Student: The target is a transthyretin-like family protein from Caenorhabditis.

Target sequence: MQILLYALTLISPIYSILYSARIQGTLMCRGKPEAFAELQLLTWRHFSENGIMAEGIYTDEYGRFDIYGYIDQYFRPAGRLWIWHECFEDVHAQKGQCKNWKEFKIPGEFVNRGKLPRVVWNMGSIHLDSEQGGDYLDKCKG

Starting minibinder: DEEARRLFRRLLRILSRIAKRFQEYMRENGNEELEREFFRELRRLAKELADAEERGNEEEFEELEKKIRKFAKKYLGFFSDFFEDLEEEEDQ

Modelled complex:
Amino acid sequence: MQILLYALTLISPIYSILYSARIQGTLMCRGKPEAFAELQLLTWRHFSENGIMAEGIYTDEYGRFDIYGYIDQYFRPAGRLWIWHECFEDVHAQKGQCKNWKEFKIPGEFVNRGKLPRVVWNMGSIHLDSEQGGDYLDKCKG
Amino acid sequence: DEEARRLFRRLLRILSRIAKRFQEYMRENGNEELEREFFRELRRLAKELADAEERGNEEEFEELEKKIRKFAKKYLGFFSDFFEDLEEEEDQ
Repeated sequence: MQILLYALTLISPIYSILYSARIQGTLMCRGKPEAFAELQLLTWRHFSENGIMAEGIYTDEYGRFDIYGYIDQYFRPAGRLWIWHECFEDVHAQKGQCKNWKEFKIPGEFVNRGKLPRVVWNMGSIHLDSEQGGDYLDKCKG
Repeated sequence: DEEARRLFRRLLRILSRIAKRFQEYMRENGNEELEREFFRELRRLAKELADAEERGNEEEFEELEKKIRKFAKKYLGFFSDFFEDLEEEEDQ
């Protein structure tokens, strides 16, 4: 019993698996590209904090992005794309208290085993001023 | 206005080049917090350009160009050559 419990604890970290994803798209705000927005590729870990698959990726002047990352963990990641942007009404910007970001859940078919994502998720145009996306927090909080 | 749109595109391209040069520098230094701060300021400058273009206010671009020069000096040091090259490339 005791030796088996020790063996299970020693094997658990060794059994982690590489998972990867690659996402492409274009960010738009009221019909214009959202330039230089920051993207993060994250995972929700079971009973733990978020894992980072990629960060430090920014859209170009045309709002285009291509983000790729991988992570080593036990369970298939519940992947998330986080987008940090400035697409809000000027009145919200003047309040100076908001950080707008948007979250998209990554469909499981685009989360691949191994470092090389065989399938790329091309999201097309993402309209930041729309209700497109899952849970998002684009409103100012006072 | 067509002139405001032209000014917007020109200055936005200059911002893009500033970003590329900064990221080249950061590959060797690896300071994520500085890079995040740089891009936050860059994003806000890009929004100011877009707002000025939407308003059609050509005069705002003169002040915005000064802001962009100051921004580039803050993060990249400075070489007047850098801005001169960017402006000439647009005209060519």

Tutor: All structures and binding outcomes here are computed predictions, not measurements.

Student: What is your best estimate: do the binder replacements S16L, F39V and K47Q strengthen, weaken or preserve binding?

Tutor: They weaken it greatly, by this estimate, leaving no reliable pose. In the starting design, S16 on helix 1 hydrogen-bonds to target E61. On helix 2, F39 rests against target F36 and Y58, and K47 lies near the like-charged target R30. Leucine cannot keep that hydrogen bond and valine covers less aromatic surface, but neither can be blamed separately. The starting design remains the reference, the best so far.

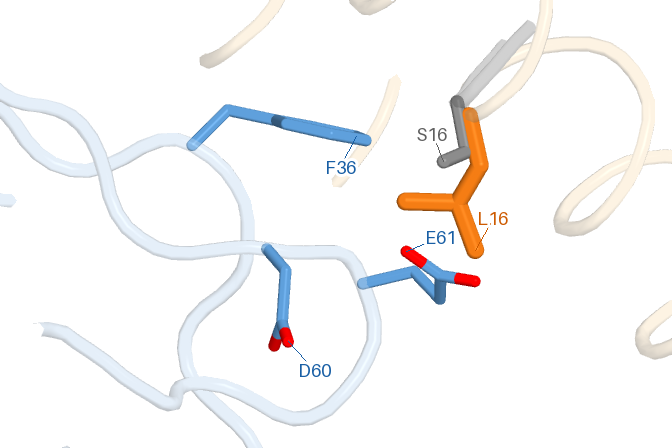
S16L overlaid on the reference pose near target F36, D60 and E61, with the old side chain gray, the new one orange and target residues blue. Throughout, dashed lines are the polar contacts of just the one model drawn; the text follows the consensus of the predictions, so the two can differ.

Student: Do R13Y, F39L and R43N give the target a stronger partner than the reference?

Tutor: No, a much weaker one is predicted, with no dependable placement. Binder R13 has no lasting target contact, but R43 on helix 2 hydrogen-bonds to the backbone of target F36 and lies against F36, A37 and E86. Asparagine may be too short for that, and leucine lacks the ring of binder F39, though their effects are entangled.

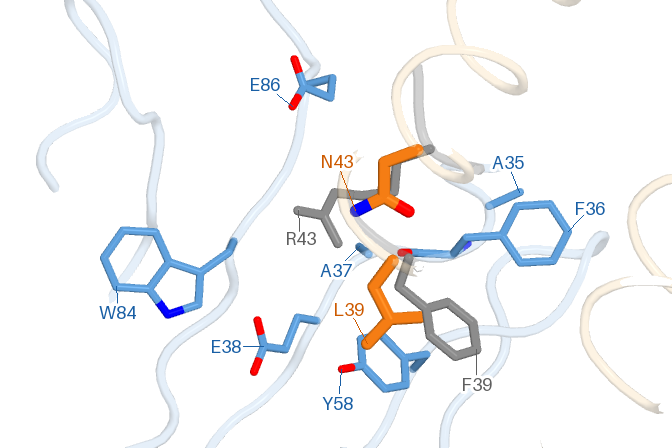
R43N and F39L overlaid on the reference pose near target F36, A37, Y58 and E86.

Student: Does F39Y improve predicted binding?

Tutor: No, it makes it worse. Tyrosine still touches target F36 and Y58, so the contacts don't explain the decline. Its hydroxyl may be costly to bury between those rings.

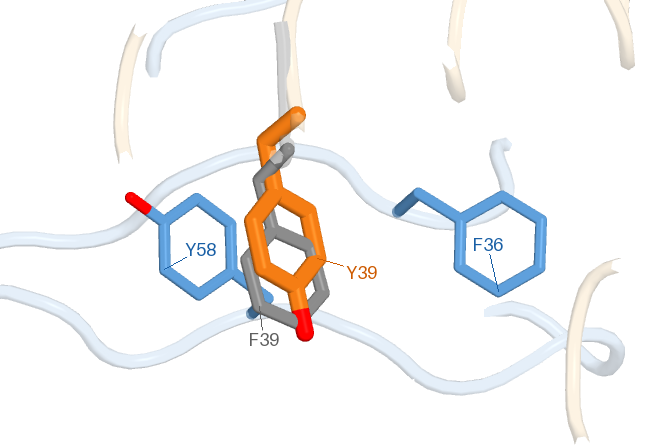
F39Y beside target F36 and Y58.

Student: Is F39Y combined with A50R and E53R predicted to be an improvement on the reference?

Tutor: No, a large step backward, with no trustworthy pose. On helix 2, binder A50 grazes target K32 and E53 forms a salt bridge with it. The arginines remove that bridge and bring positive charge toward the lysine, which may explain why this design fares worse than F39Y alone.

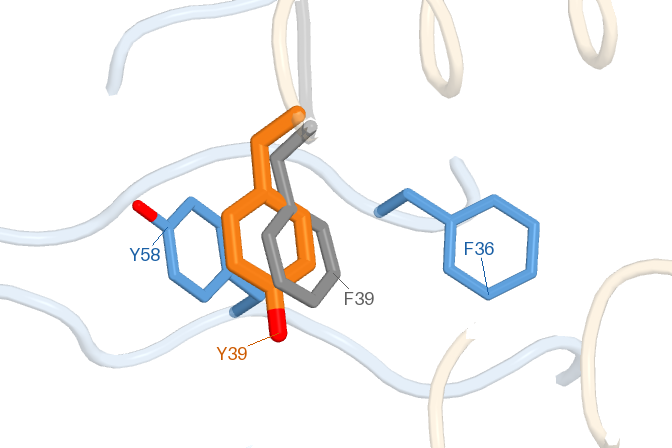
F39Y overlaid on the reference pose beside target F36 and Y58.

Student: Would you estimate that L42D strengthens, weakens or preserves binding?

Tutor: It weakens it sharply, by this estimate. Binder L42 on helix 2 presses against target F36, and with aspartate the model cannot settle on a complex. Burying a charge against a nonpolar ring is probably too costly.

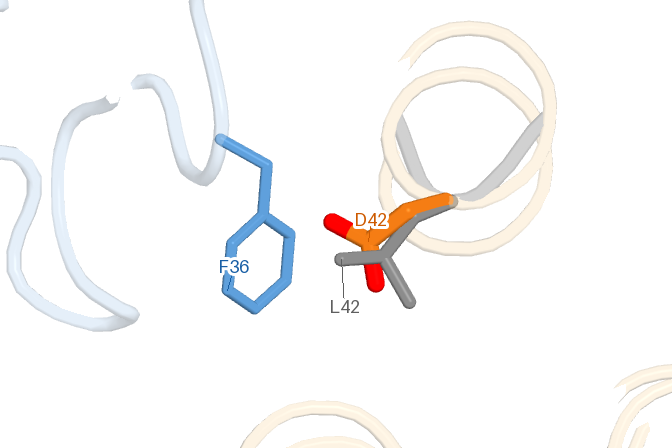
L42D overlaid on the reference pose beside target F36.

Student: Does R13Y alone give the target a stronger partner?

Tutor: No, the prediction is a far weaker one, without a reliable pose. Binder R13 has no persistent contact to lose, so the contacts offer no explanation. This replacement could by itself account for the loss in the earlier design containing it, leaving F39L and R43N unjudged.

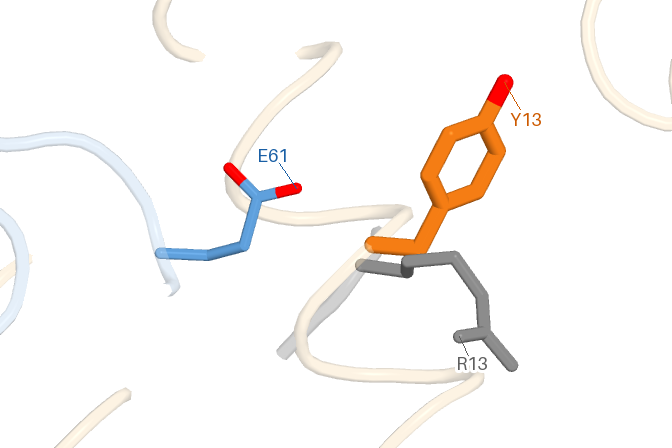
R13Y near target E61.

Student: Does R36N improve binding?

Tutor: No, it makes predicted binding much worse, and the pose becomes uncertain. Binder R36 on helix 2 lies along target E38 and forms salt bridges with E38 and E55. A short, neutral asparagine presumably lacks both the reach and the charge this acidic patch calls for.

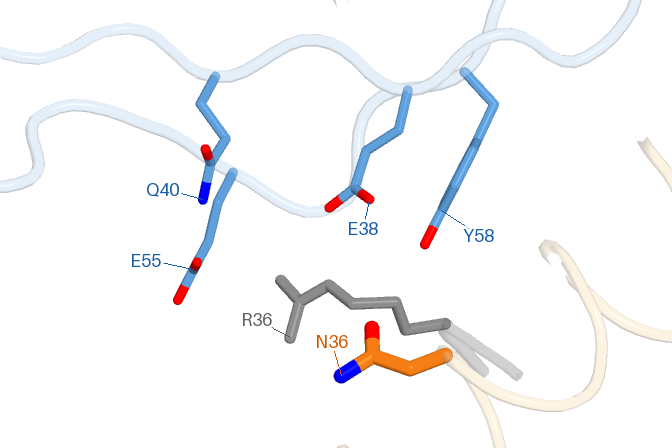
R36N overlaid on the reference pose near target E38 and E55.

Student: Is the L12V variant predicted to be an improvement?

Tutor: No, a major step backward, with no convincing pose. Binder L12 on helix 1 nestles against target F36 and E61. Valine is also nonpolar, but it is shorter and less suited to helices, so it may fill the space poorly.

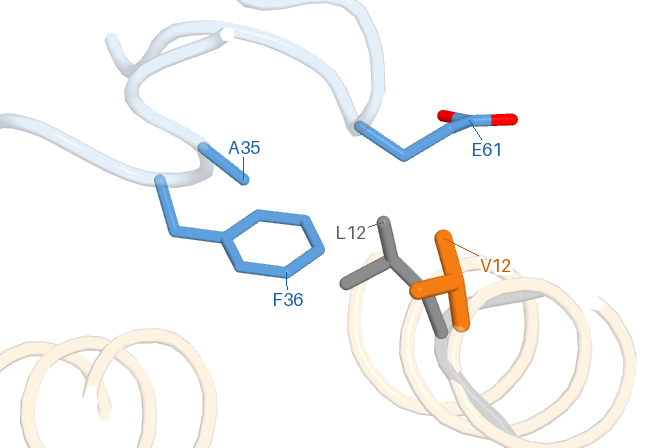
L12V overlaid on the reference pose near target F36 and E61.

Student: By your estimate, does R36D strengthen, weaken or preserve binding?

Tutor: It weakens it greatly in the prediction, and no dependable complex emerges. Aspartate puts negative charge where arginine pairs with target E38 and E55. Since neutral asparagine also fares badly, losing the long, positive side chain seems enough, even without repulsion.

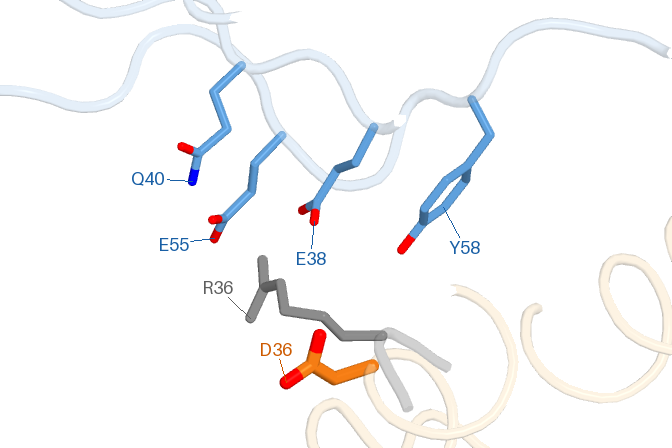
R36D overlaid on the reference pose near target E38 and E55.

Student: Do Q23E, E35L and R43K make a stronger partner for the target?

Tutor: No, a much weaker one is expected, with no settled pose. Binder Q23 on helix 1 brushes target Y58, while E35 on helix 2 leans on it. Lysine keeps the charge of binder R43 but may not reproduce its hydrogen bond to the target F36 backbone. This design cannot separate those effects.

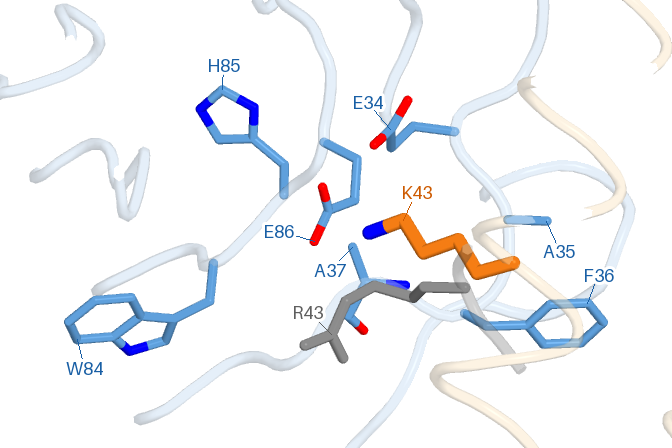
R43K overlaid on the reference pose near target F36, A37 and E86.

Student: Does E32L improve binding?

Tutor: Yes, according to the prediction. Binder E32 on helix 2 sits close to target E55, another negative charge. Leucine makes only glancing contact there, so relief of repulsion is the likely benefit. Elsewhere, binder E54 takes over from E53 in pairing with target K32, binder K47 leaves target R30, and binder R43 no longer rests on target E86. This design becomes the reference.

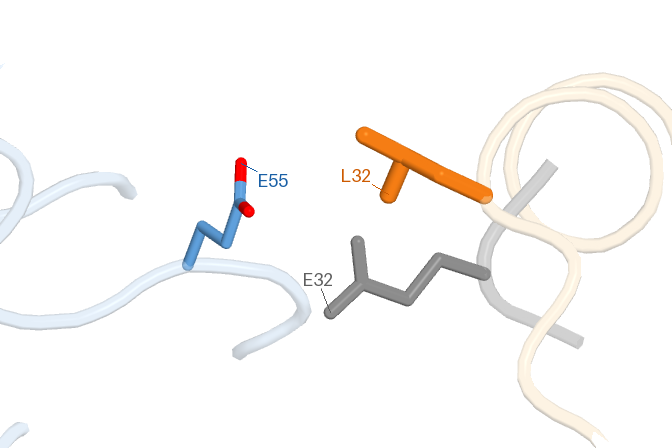
E32L beside target E55.

Student: Is adding D1S, K47R and A50Y predicted to improve on the reference?

Tutor: Yes, a large improvement. Where binder A50 only skims target K32, tyrosine lies against target P33 and hydrogen-bonds to the target E61 backbone. Binder R47 keeps the lysine's salt bridge to target E34 but loses its packing against target E86. Binder position 1, in a loop, has no steady contact either way.

Binder L12 also gains contact with target Y62, binder A19 with target F36, and binder D51 pairs with target K32. Tyrosine's ring and hydroxyl offer a plausible explanation, but no design isolates A50Y. All three replacements join E32L in the new reference.

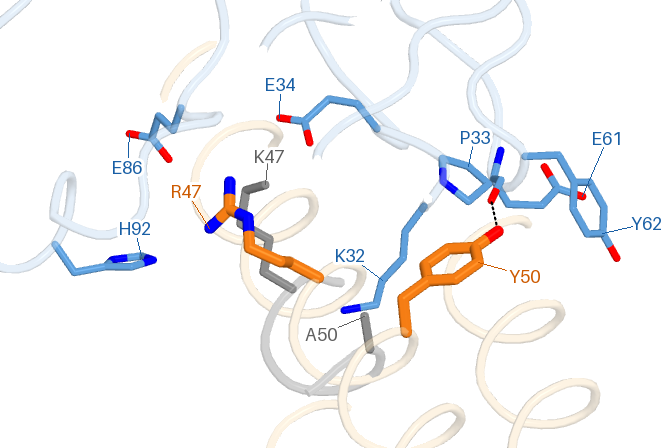
K47R and A50Y near target K32, P33, E34 and E61.

Student: What is your estimate for Q23E: does it strengthen, weaken or preserve binding?

Tutor: It preserves it, by this estimate. Binder Q23 lightly touches target G56 and Y58, and glutamate still brushes Y58. This edge position seems to tolerate the charge, and the reference stays unchanged.

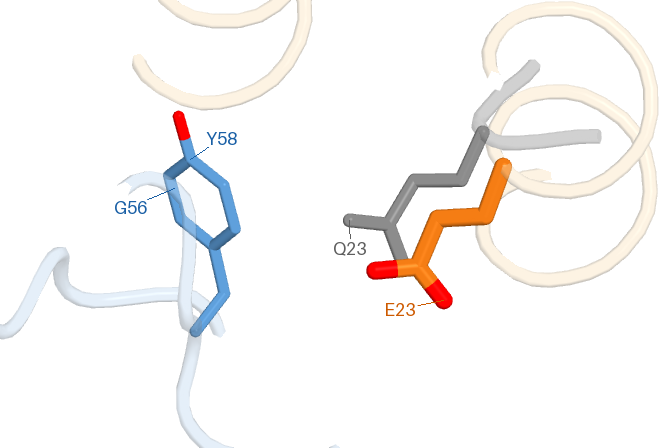
Q23E near target G56 and Y58.

Student: Does L86Y give the target a stronger partner?

Tutor: No, an equivalent one is predicted. Binder position 86 is on helix 4, where neither side chain holds a target contact, so the ring apparently adds nothing. It is not carried forward.

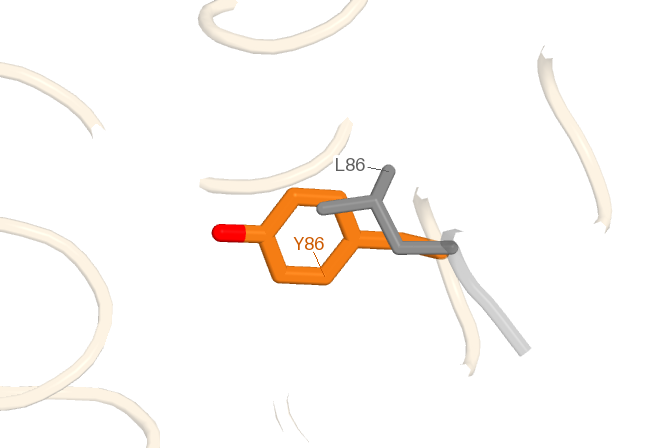
L86Y, with no target residue close enough to be drawn.

Student: Does K20R improve predicted binding?

Tutor: No, it's roughly neutral. The replacement keeps the positive charge on helix 1, and neither residue steadily engages the target. The reference keeps its lysine.

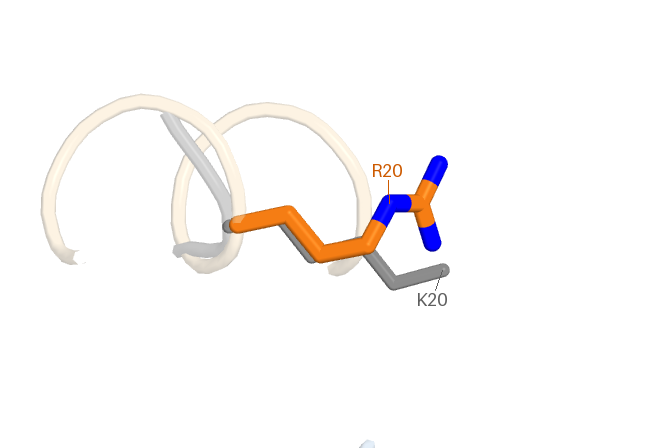
K20R, with no target residue near enough to appear.

Student: Is the L12Y variant predicted to be an improvement?

Tutor: No, a large step backward. Binder L12 now lies against target E61 and Y62. Tyrosine stays on E61 and hydrogen-bonds to its backbone, but loses Y62. Binder Y50 loses its own bond to that backbone, binder L15 leaves target F36, and binder D51 parts from target K32. The bulky ring seems to disturb its neighbors, and together with L12V this suggests a space sized for leucine.

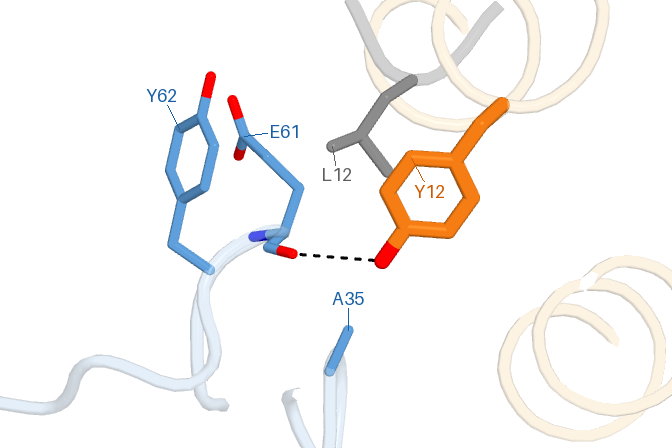
L12Y near target A35, E61 and Y62.

Student: Would you estimate that E35I, L42K and E54W strengthen, weaken or preserve binding?

Tutor: They weaken it severely, by this estimate, leaving the pose unresolved. Isoleucine alters the side chain resting on target Y58, and tryptophan cannot keep the salt bridge to target K32. Lysine puts a charge against target F36, echoing L42D, though it cannot be singled out here.

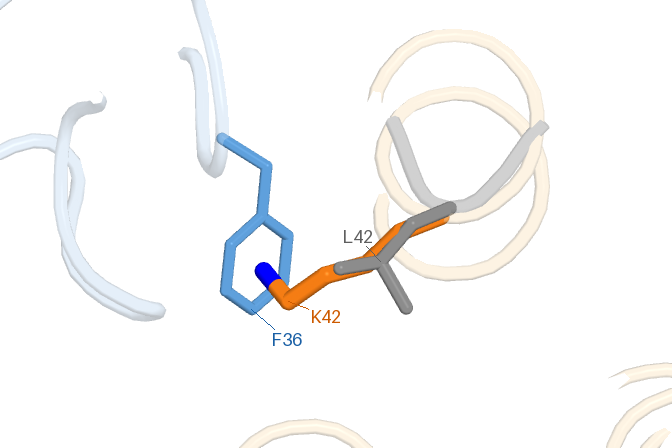
L42K overlaid on the reference pose beside target F36.

Student: Do L12R, S16R and F39V give the target a stronger partner?

Tutor: No, a far weaker one is predicted, with no credible pose. Binder L12 and S16 both touch target E61, so arginines might look attractive, but they may crowd that space. Valine also removes the ring lying against target F36 and Y58. Any of these could contribute.

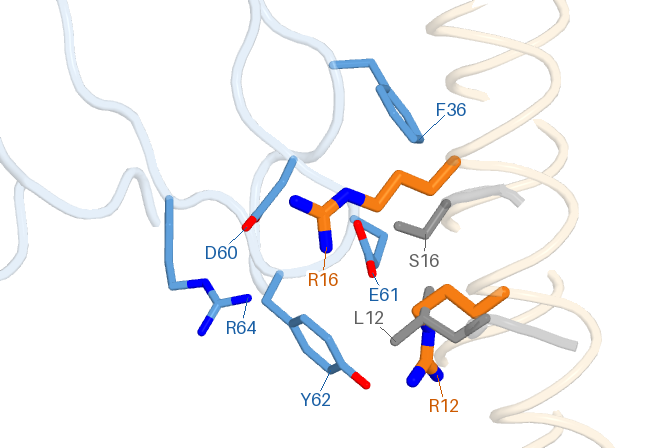
S16R and L12R near target F36, D60, E61 and Y62.

Student: Do S16A, Q23E and E54D improve binding?

Tutor: No, they are predicted to be roughly neutral. Binder A16 still touches target E61 without serine's hydrogen bond, and binder E23 skims target Y58. Binder D54 keeps the salt bridge to target K32, while binder D51 loses its own. The serine's bond appears dispensable, at least in this combination. The reference stands.

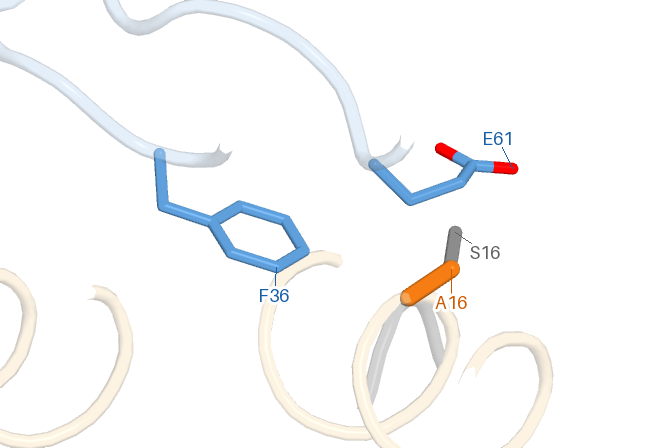
S16A near target F36 and E61.

Student: Which design is best overall?

Tutor: The one carrying D1S, E32L, K47R and A50Y. It is predicted to bind far better than the starting design, with a confidently modelled interface.

Final sequence: SEEARRLFRRLLRILSRIAKRFQEYMRENGNLELEREFFRELRRLARELYDAEERGNEEEFEELEKKIRKFAKKYLGFFSDFFEDLEEEEDQ

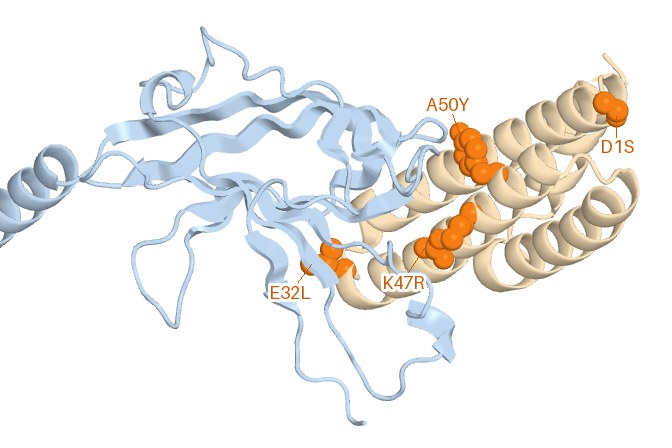
The whole final complex, with the target pale blue, the binder pale orange and side chains that differ from the start as orange spheres.

Student: What does this target want from a binder?

Tutor: The predictions favor a close, largely nonpolar fit around target F36, supplied by binder L15, A19, F39, L42 and A46. Binder F39 also covers target Y58, alongside binder E35, while binder R43 reaches the target F36 backbone. Near target E61 and Y62, they favor leucine at binder position 12 and probably a small residue at 16. Tyrosine at binder position 50 appears well suited to target P33 and the E61 backbone.

Around that center, they favor complementary charges: binder R36 facing target E38 and E55, binder R44 facing target E86, binder R47 facing target E34, and acidic binder residues at 51 and 54 facing target K32. Near target E55, leucine at binder position 32 is preferred to glutamate.

They argue against a charge at binder position 42, a hydroxyl on the ring at 39, a smaller or bulkier residue at 12, and a short neutral or acidic one at 36. They also disfavor tyrosine at 13, so even a position without a steady target contact may not be free to change.